Biochemist: The target is a bacterial DUF3127 domain-containing protein: MTDKTIKTPKVTVDFNAMIACNLVLLSKTDFKKDSNQNTIKLKEGMKICVCMEDEDEFGKPDNLIAYGTVERNNSGVFKTCKWNIRIDEKGIRHESELNND

The starting minibinder has 67 residues: QSIPMYRIDKLIQELQKRGIKARQRKIGEDEEYIFYNFEIYDEKTGRWITIQPIKLSKEKLEKALNQ

Here is the predicted structure of the unmutated complex.
């Protein structure tokens, strides 16, 4: 069952897999599942939200979130990865740092 | 234990907001690692100064993609 009221689908990444300034490894394949259980077909220029589980200083969950643009991995680094995400100028932030609507 | 690259990237962004030129520059790689330098530009000398070397494990990168 798909819940279409979830506002922002998120794709899980590992921000530790940053291979250049603002550039994070995204996927070996054209397909990723988002937080709504939908399969996304990655395309050059596609704008997505990505996330990674994290915790605050008290050990409570507080995920890292970023917005970015999908790019083919033409960096020459880690060639088994087909797609990267280029993080926008707002950078990587904890969810608690965002002004939720 | 190395500092995560994304934390260095956040620091670079903060430095750039203050008008300080900063970068991550790939300097090489071998079978196990990809090597970078975190560098800041010294306007007085006209040279990039290495603040911290960075080492990315290819094994950890592979695990991150296979999650």

Where does it sit?

Structural biologist: Binder helix 1 lies against target Phe15, Met18, Asn22 and Ile92. The binder's strands meet target Ile19 and Val77, and helix 2 covers target Leu25, Lys28 and Phe78. Much of the site is loops. All structures and binding changes here are computed, with no measurement to confirm them.

Biochemist: Each binder mutant is built on, and compared with, the best design so far, the baseline. What about Tyr6 to Trp, Leu56 to Ala and Asn66 to Leu?

Structural biologist: Tyr6, in helix 1, rests against target Phe15, Asn16, Met18, Met52, Leu64 and Ile92. Leu56, in strand 3, grazes target Met18 and Ile19, and Asn66, in helix 2, hydrogen-bonds to target Lys28. Computed binding is about level, so the baseline stays. The tryptophan keeps target Phe15, Leu64 and Ile92, while the other new residues make no lasting contact. Opposing effects could be cancelling.

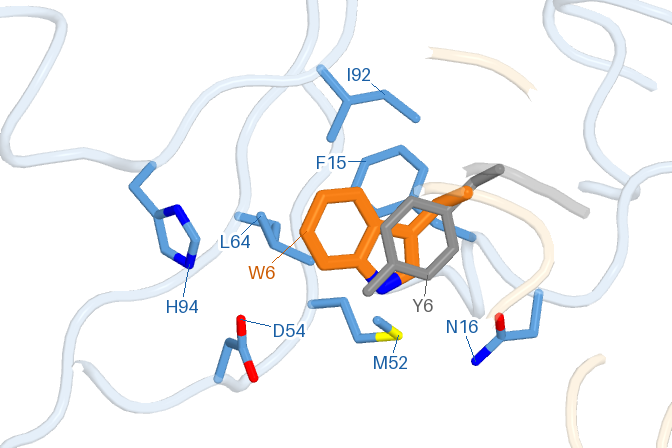
Tyr6 to Trp, old side chain gray and new orange, with target Phe15, Asn16, Met52, Leu64 and Ile92 among the blue residues. These views use one predicted model apiece and draw its polar contacts as dashes; only those that persist from model to model count as bonds in the text.

Biochemist: And Gln24 to Met, Lys58 to Tyr and Ala64 to Met?

Structural biologist: Gln24, in strand 1, brushes target Met18. In helix 2, Lys58 grazes target Phe78 and Ala64 meets target Asp14. The predicted effect is neutral, and none is kept. Met24 just reaches target Cys21, Tyr58 leans on target Phe78, and Met64 spans target Asp14, Asn16 and Ala17, so added contact alone seems insufficient.

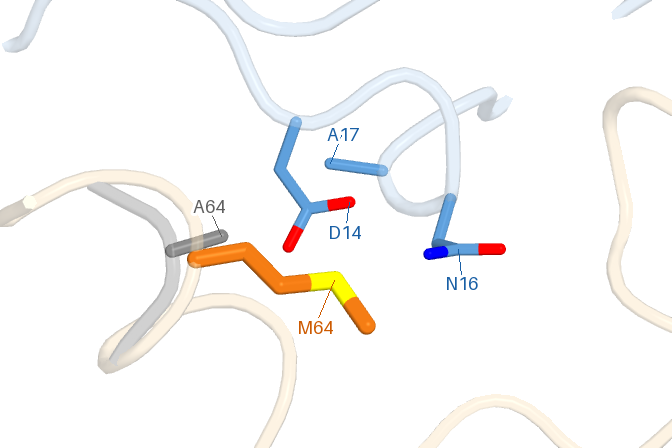
Ala64 to Met, beside target Asp14, Asn16 and Ala17.

Biochemist: What does Gln67 to Lys do?

Structural biologist: This terminal loop residue skims target Thr12, Val13, Asp14 and Lys32. The calculation shows no real preference, so glutamine stays. Lysine only brushes target Lys32, and the position is probably too loosely engaged to matter.

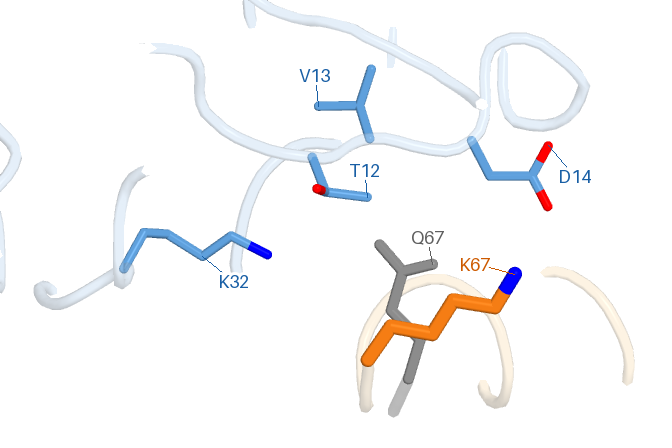
Gln67 to Lys, near target Thr12, Val13, Asp14 and Lys32.

Biochemist: And Tyr6 to Trp alone?

Structural biologist: The tyrosine occupies the largely hydrophobic patch around target Phe15, Met52, Leu64 and Ile92. Computed binding goes up, making this the baseline. Tryptophan contacts target Phe15, Leu64 and Ile92, and its broader ring may fit them more snugly. That suggests Leu56 to Ala, Asn66 to Leu or both offset its benefit earlier.

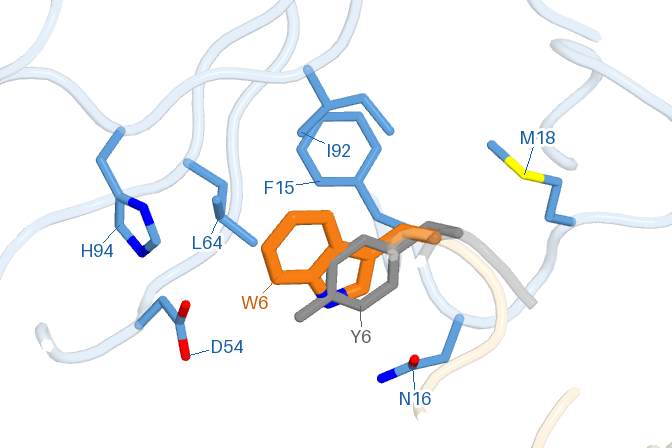
Tyr6 to Trp, among target Phe15, Asn16, Met18, Leu64 and Ile92.

Biochemist: How about Lys55 to Arg?

Structural biologist: Lys55, in strand 3, has no stable contact with the target. Predicted binding hardly moves, and lysine stays. Arginine finds no partner either and preserves the charge, which likely explains it.

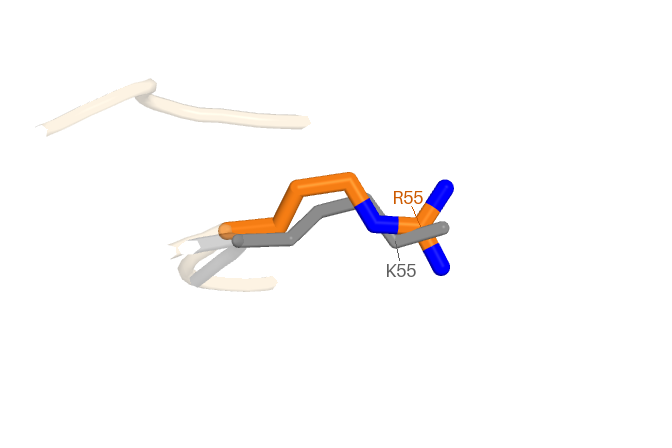
Lys55 to Arg, with no target residue near enough to draw.

Biochemist: And Leu61 to Ile?

Structural biologist: Leu61, in helix 2, sits against target Ala17, Leu25 and Phe78. The mutant is predicted to bind better and becomes the baseline. Isoleucine has the same partners, so the contacts don't explain the gain. Branching nearer the backbone may suit this hydrophobic surface.

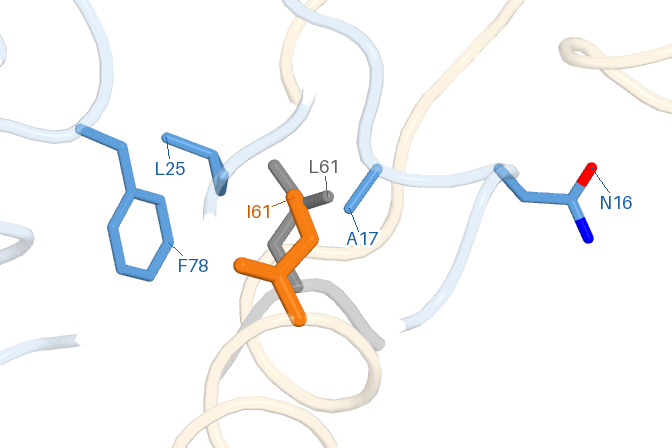
Leu61 to Ile, against target Asn16, Ala17, Leu25 and Phe78.

Biochemist: What happens with Asp9 to Asn?

Structural biologist: Asp9, in helix 1, touches target Met18 and hydrogen-bonds to the backbone of target Asn22. The predicted effect is negative, so aspartate stays. Asparagine keeps the Met18 contact but loses that bond. Binder Lys10 also loses its bond to target Ile92, though binder Gln24 gains one to target Met18. A carboxylate is probably the better acceptor for a backbone NH.

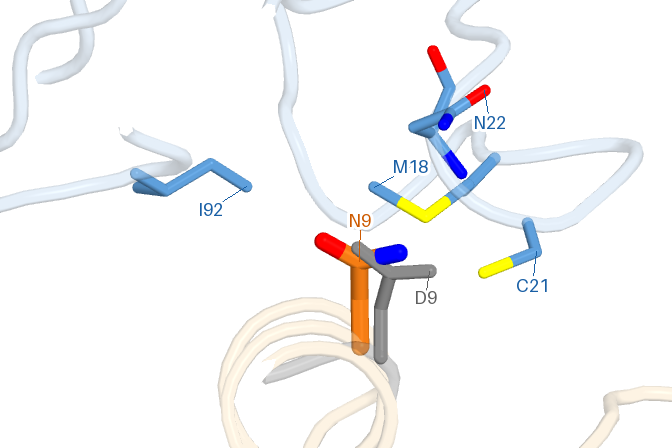
Asp9 to Asn, with target Met18, Cys21, Asn22 and Ile92.

Biochemist: Take Lys26 to Leu, Leu65 to Val and Asn66 to Ile.

Structural biologist: In this baseline, Lys26 of strand 1 grazes target Val77, and Asn66 grazes target Lys28. Leu65, in helix 2, nestles among target Leu25, Leu26, Lys28, Phe78 and Cys81. The set is computed to be unfavorable and is dropped. Binder Leu26 has no steady partner, the Ile66 backbone bonds to target Lys32, and Val65 retains only target Leu25 and Lys28. The shorter valine may underfill its pocket, though its effect isn't isolated.

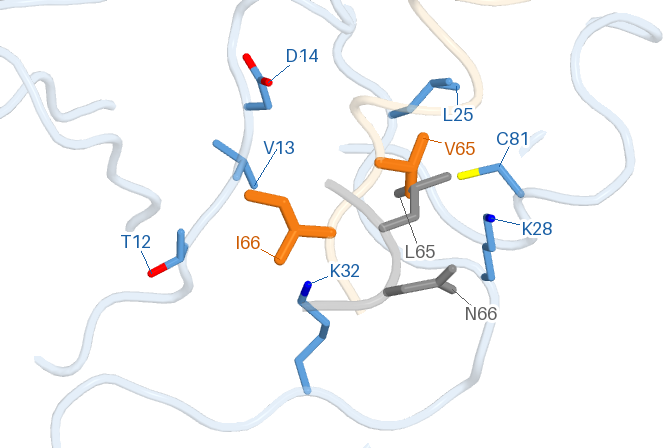
Leu65 to Val and Asn66 to Ile, near target Asp14, Leu25, Lys28, Lys32 and Cys81.

Biochemist: What of Tyr36 to Thr, Leu56 to Lys and Glu62 to Lys?

Structural biologist: Tyr36, in strand 2, lies on target Ile19 and bonds to its backbone. Leu56 skims target Asn16 and Met18, and Glu62, in helix 2, forms a salt bridge with target Lys28. Computed binding goes down sharply, and the baseline holds. Thr36 loses touch with the target, Lys56 brushes target Met18, Ile19 and Ala20, and Lys62 rests on target Phe78 without the bridge. The missing ring and the new positive charges could all contribute.

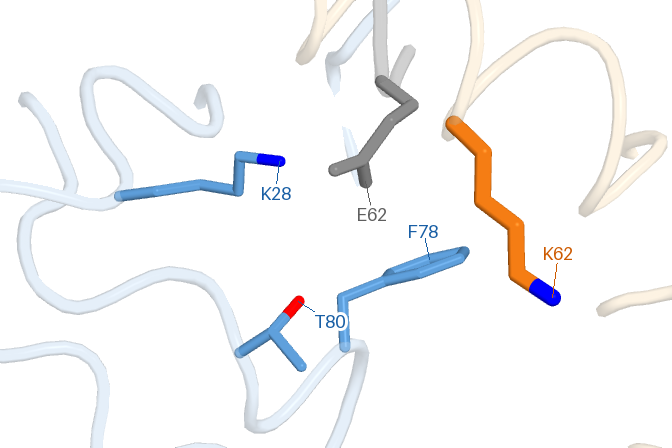
Glu62 to Lys, beside target Lys28, Phe78 and Thr80.

Biochemist: And Met5 to Ile, Leu56 to Gln and Ala64 to His?

Structural biologist: Met5, in helix 1, contacts target Asn16 and Met18, which Leu56 skims, and Ala64 lightly touches target Asp14 and Lys32. This mutant is disfavored by the calculation and set aside. Ile5 loses target Met18, Gln56 bonds to the target backbone at Asn16 and Met18, and His64 covers target Thr12 to Asp14, bonding to the Asp14 backbone. Losses elsewhere, including binder Tyr36's hydrogen bond and binder Ile34's contact with target Val77, suggest the new bonds come at the expense of overall fit.

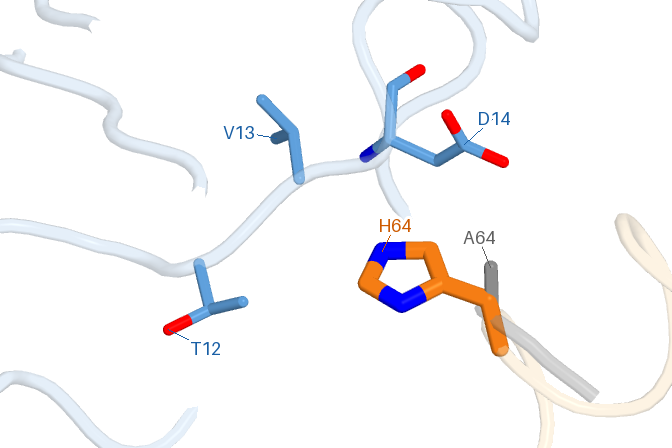
Ala64 to His, alongside target Thr12, Val13 and Asp14.

Biochemist: What about Tyr36 to Phe?

Structural biologist: Tyr36 offers target Ile19 both packing and a hydrogen bond. Computed binding is essentially unchanged, so tyrosine remains. Phenylalanine keeps the packing without the bond, implying that the hydroxyl is dispensable and that losing this bond hardly explains the previous result.

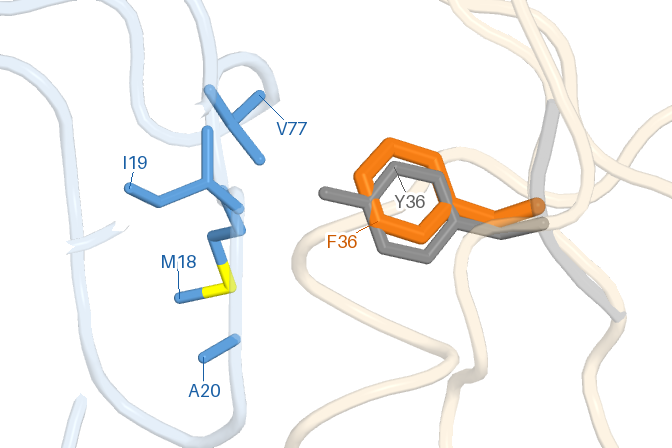
Tyr36 to Phe, with target Met18, Ile19, Ala20 and Val77.

Biochemist: And Gln13 to Met?

Structural biologist: Gln13, in helix 1, hydrogen-bonds to target Asn22. The mutant is predicted to bind about as well and isn't adopted. Methionine and binder Asp9 now both press against target Asn22, perhaps an even trade for the bond.

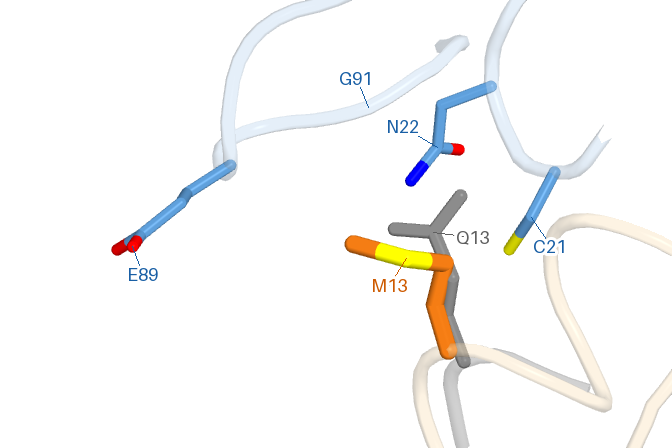
Gln13 to Met, near target Cys21, Asn22, Glu89 and Gly91.

Biochemist: How does Lys58 to Ser fare?

Structural biologist: Lys58 lies against target Phe78 in this baseline. The mutant is predicted to bind worse, so lysine stays. Serine scarcely reaches the ring, and binder Met5 and Trp6 lose their backbone bonds to target Asn16. Reach may matter more than charge, since tyrosine also meets that ring in a neutral combination.

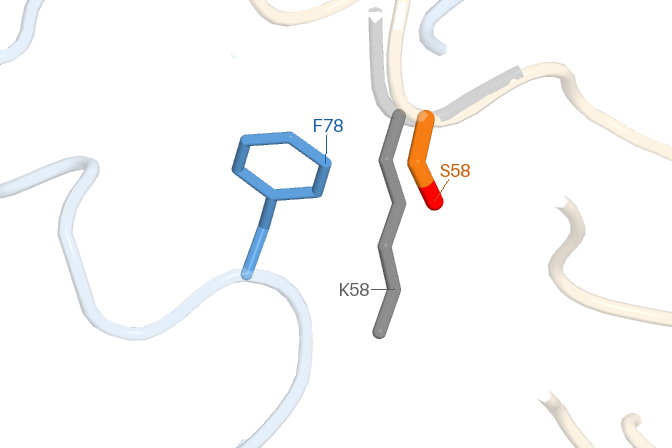
Lys58 to Ser, beside target Phe78.

Biochemist: And Trp6 to Tyr?

Structural biologist: Trp6 contacts target Phe15, Leu64 and Ile92, and its backbone bonds to target Asn16. Computed binding goes down, and tryptophan is retained. Tyrosine adds packing with target Asn16 and Met52, but the backbone bonds from binder positions 5 and 6 disappear. Again, the larger ring's fit seems to outweigh having more neighbors.

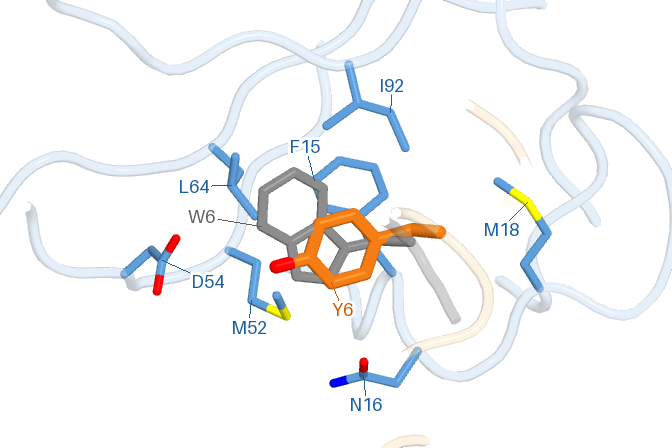
Trp6 to Tyr, among target Phe15, Asn16, Met52, Leu64 and Ile92.

Biochemist: What does Leu56 to Phe do?

Structural biologist: Leu56 only skims target Asn16 and Met18. The predicted effect is strongly negative, so leucine stays. Phenylalanine presses on target Met18, while binder Ile34 loses target Val77. The bulky ring may displace the binder's strands, although these small contact changes don't explain so large a drop.

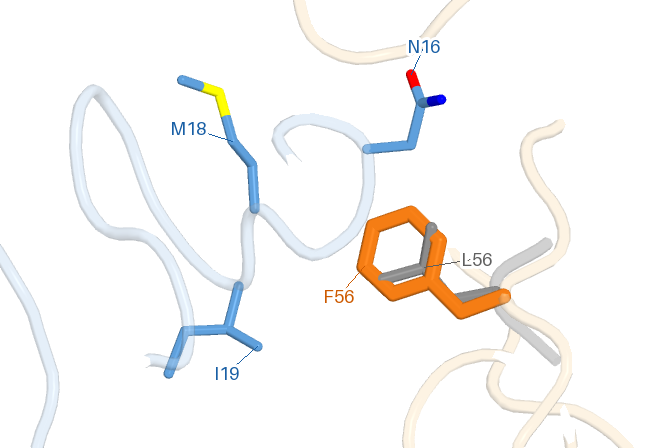
Leu56 to Phe, next to target Asn16, Met18 and Ile19.

Biochemist: Consider Lys58 to Gly, Ile61 to Leu and Leu65 to Arg.

Structural biologist: These helix 2 residues all touch target Phe78, and Ile61 and Leu65 also meet target Leu25. The combination is computed to be highly unfavorable and is dropped. The mutant can't be placed reliably on the target, so its contacts are unknown. Glycine may loosen the helix, leucine reverses an earlier gain, and arginine may bring charge into a mostly hydrophobic pocket, but their shares can't be separated.

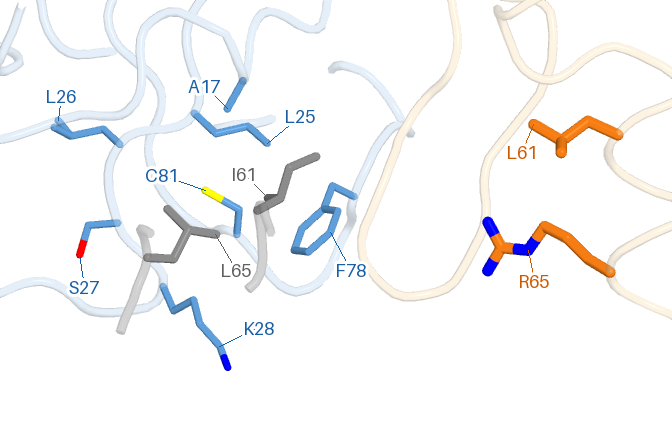
Leu65 to Arg and Ile61 to Leu, overlaid on the baseline's pose, with target Ala17, Leu25, Lys28, Phe78 and Cys81.

Biochemist: And Gln13 to Met, Gln16 to Arg and Ile34 to Leu?

Structural biologist: Gln13 bonds to target Asn22, Gln16 in the same helix has no steady partner, and Ile34, in strand 2, touches target Val77. The calculation favors this mutant, which becomes the baseline. Met13 covers target Cys21 and Asn22, Arg16 grazes target Cys21, and Leu34 keeps target Val77. Binder Asp9 and Gln24 gain packing with target Asn22 and Cys21, respectively. A closer fit around that loop may help. Since Met13 alone is neutral, the gain presumably needs at least one of the other mutations.

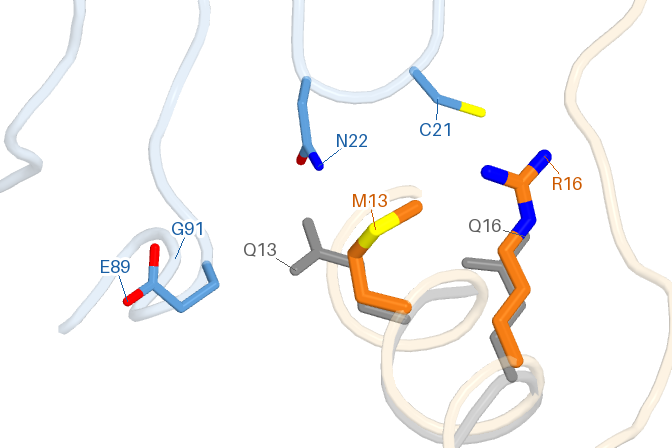
Gln13 to Met and Gln16 to Arg, near target Cys21, Asn22, Glu89 and Gly91.

Biochemist: Which design comes out best overall?

Structural biologist: That last one, which carries Trp6, Met13, Arg16, Leu34 and Ile61. It is predicted to bind far better than the start, with a confidently modelled interface: QSIPMWRIDKLIMELRKRGIKARQRKIGEDEEYLFYNFEIYDEKTGRWITIQPIKLSKEKIEKALNQ

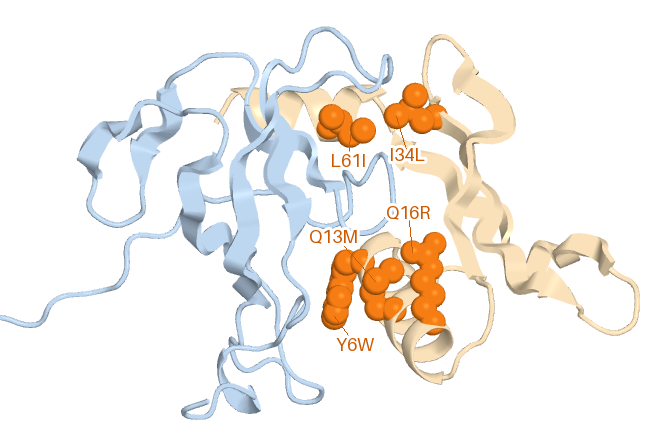
The final complex, target pale blue and binder pale orange, with side chains that differ from the start as orange spheres.

Biochemist: So what does this target want from a binder?

Structural biologist: In helix 1, the predictions favor tryptophan at 6 against target Phe15, Leu64 and Ile92, and aspartate at 9 for the backbone of target Asn22. Met13, Arg16 and strand residue Leu34 are favored as a group. In helix 2, they favor a long side chain at 58 and isoleucine at 61, both against target Phe78. Combined mutations suggest, less firmly, keeping leucine at 65, glutamate at 62 opposite target Lys28, and an aromatic ring at 36 over target Ile19.

The predictions argue against asparagine at 9, serine at 58 and especially phenylalanine at 56, where leucine is preferred despite its light contact. Extra contacts alone are a poor guide to computed binding here, and side-chain shape appears to matter more.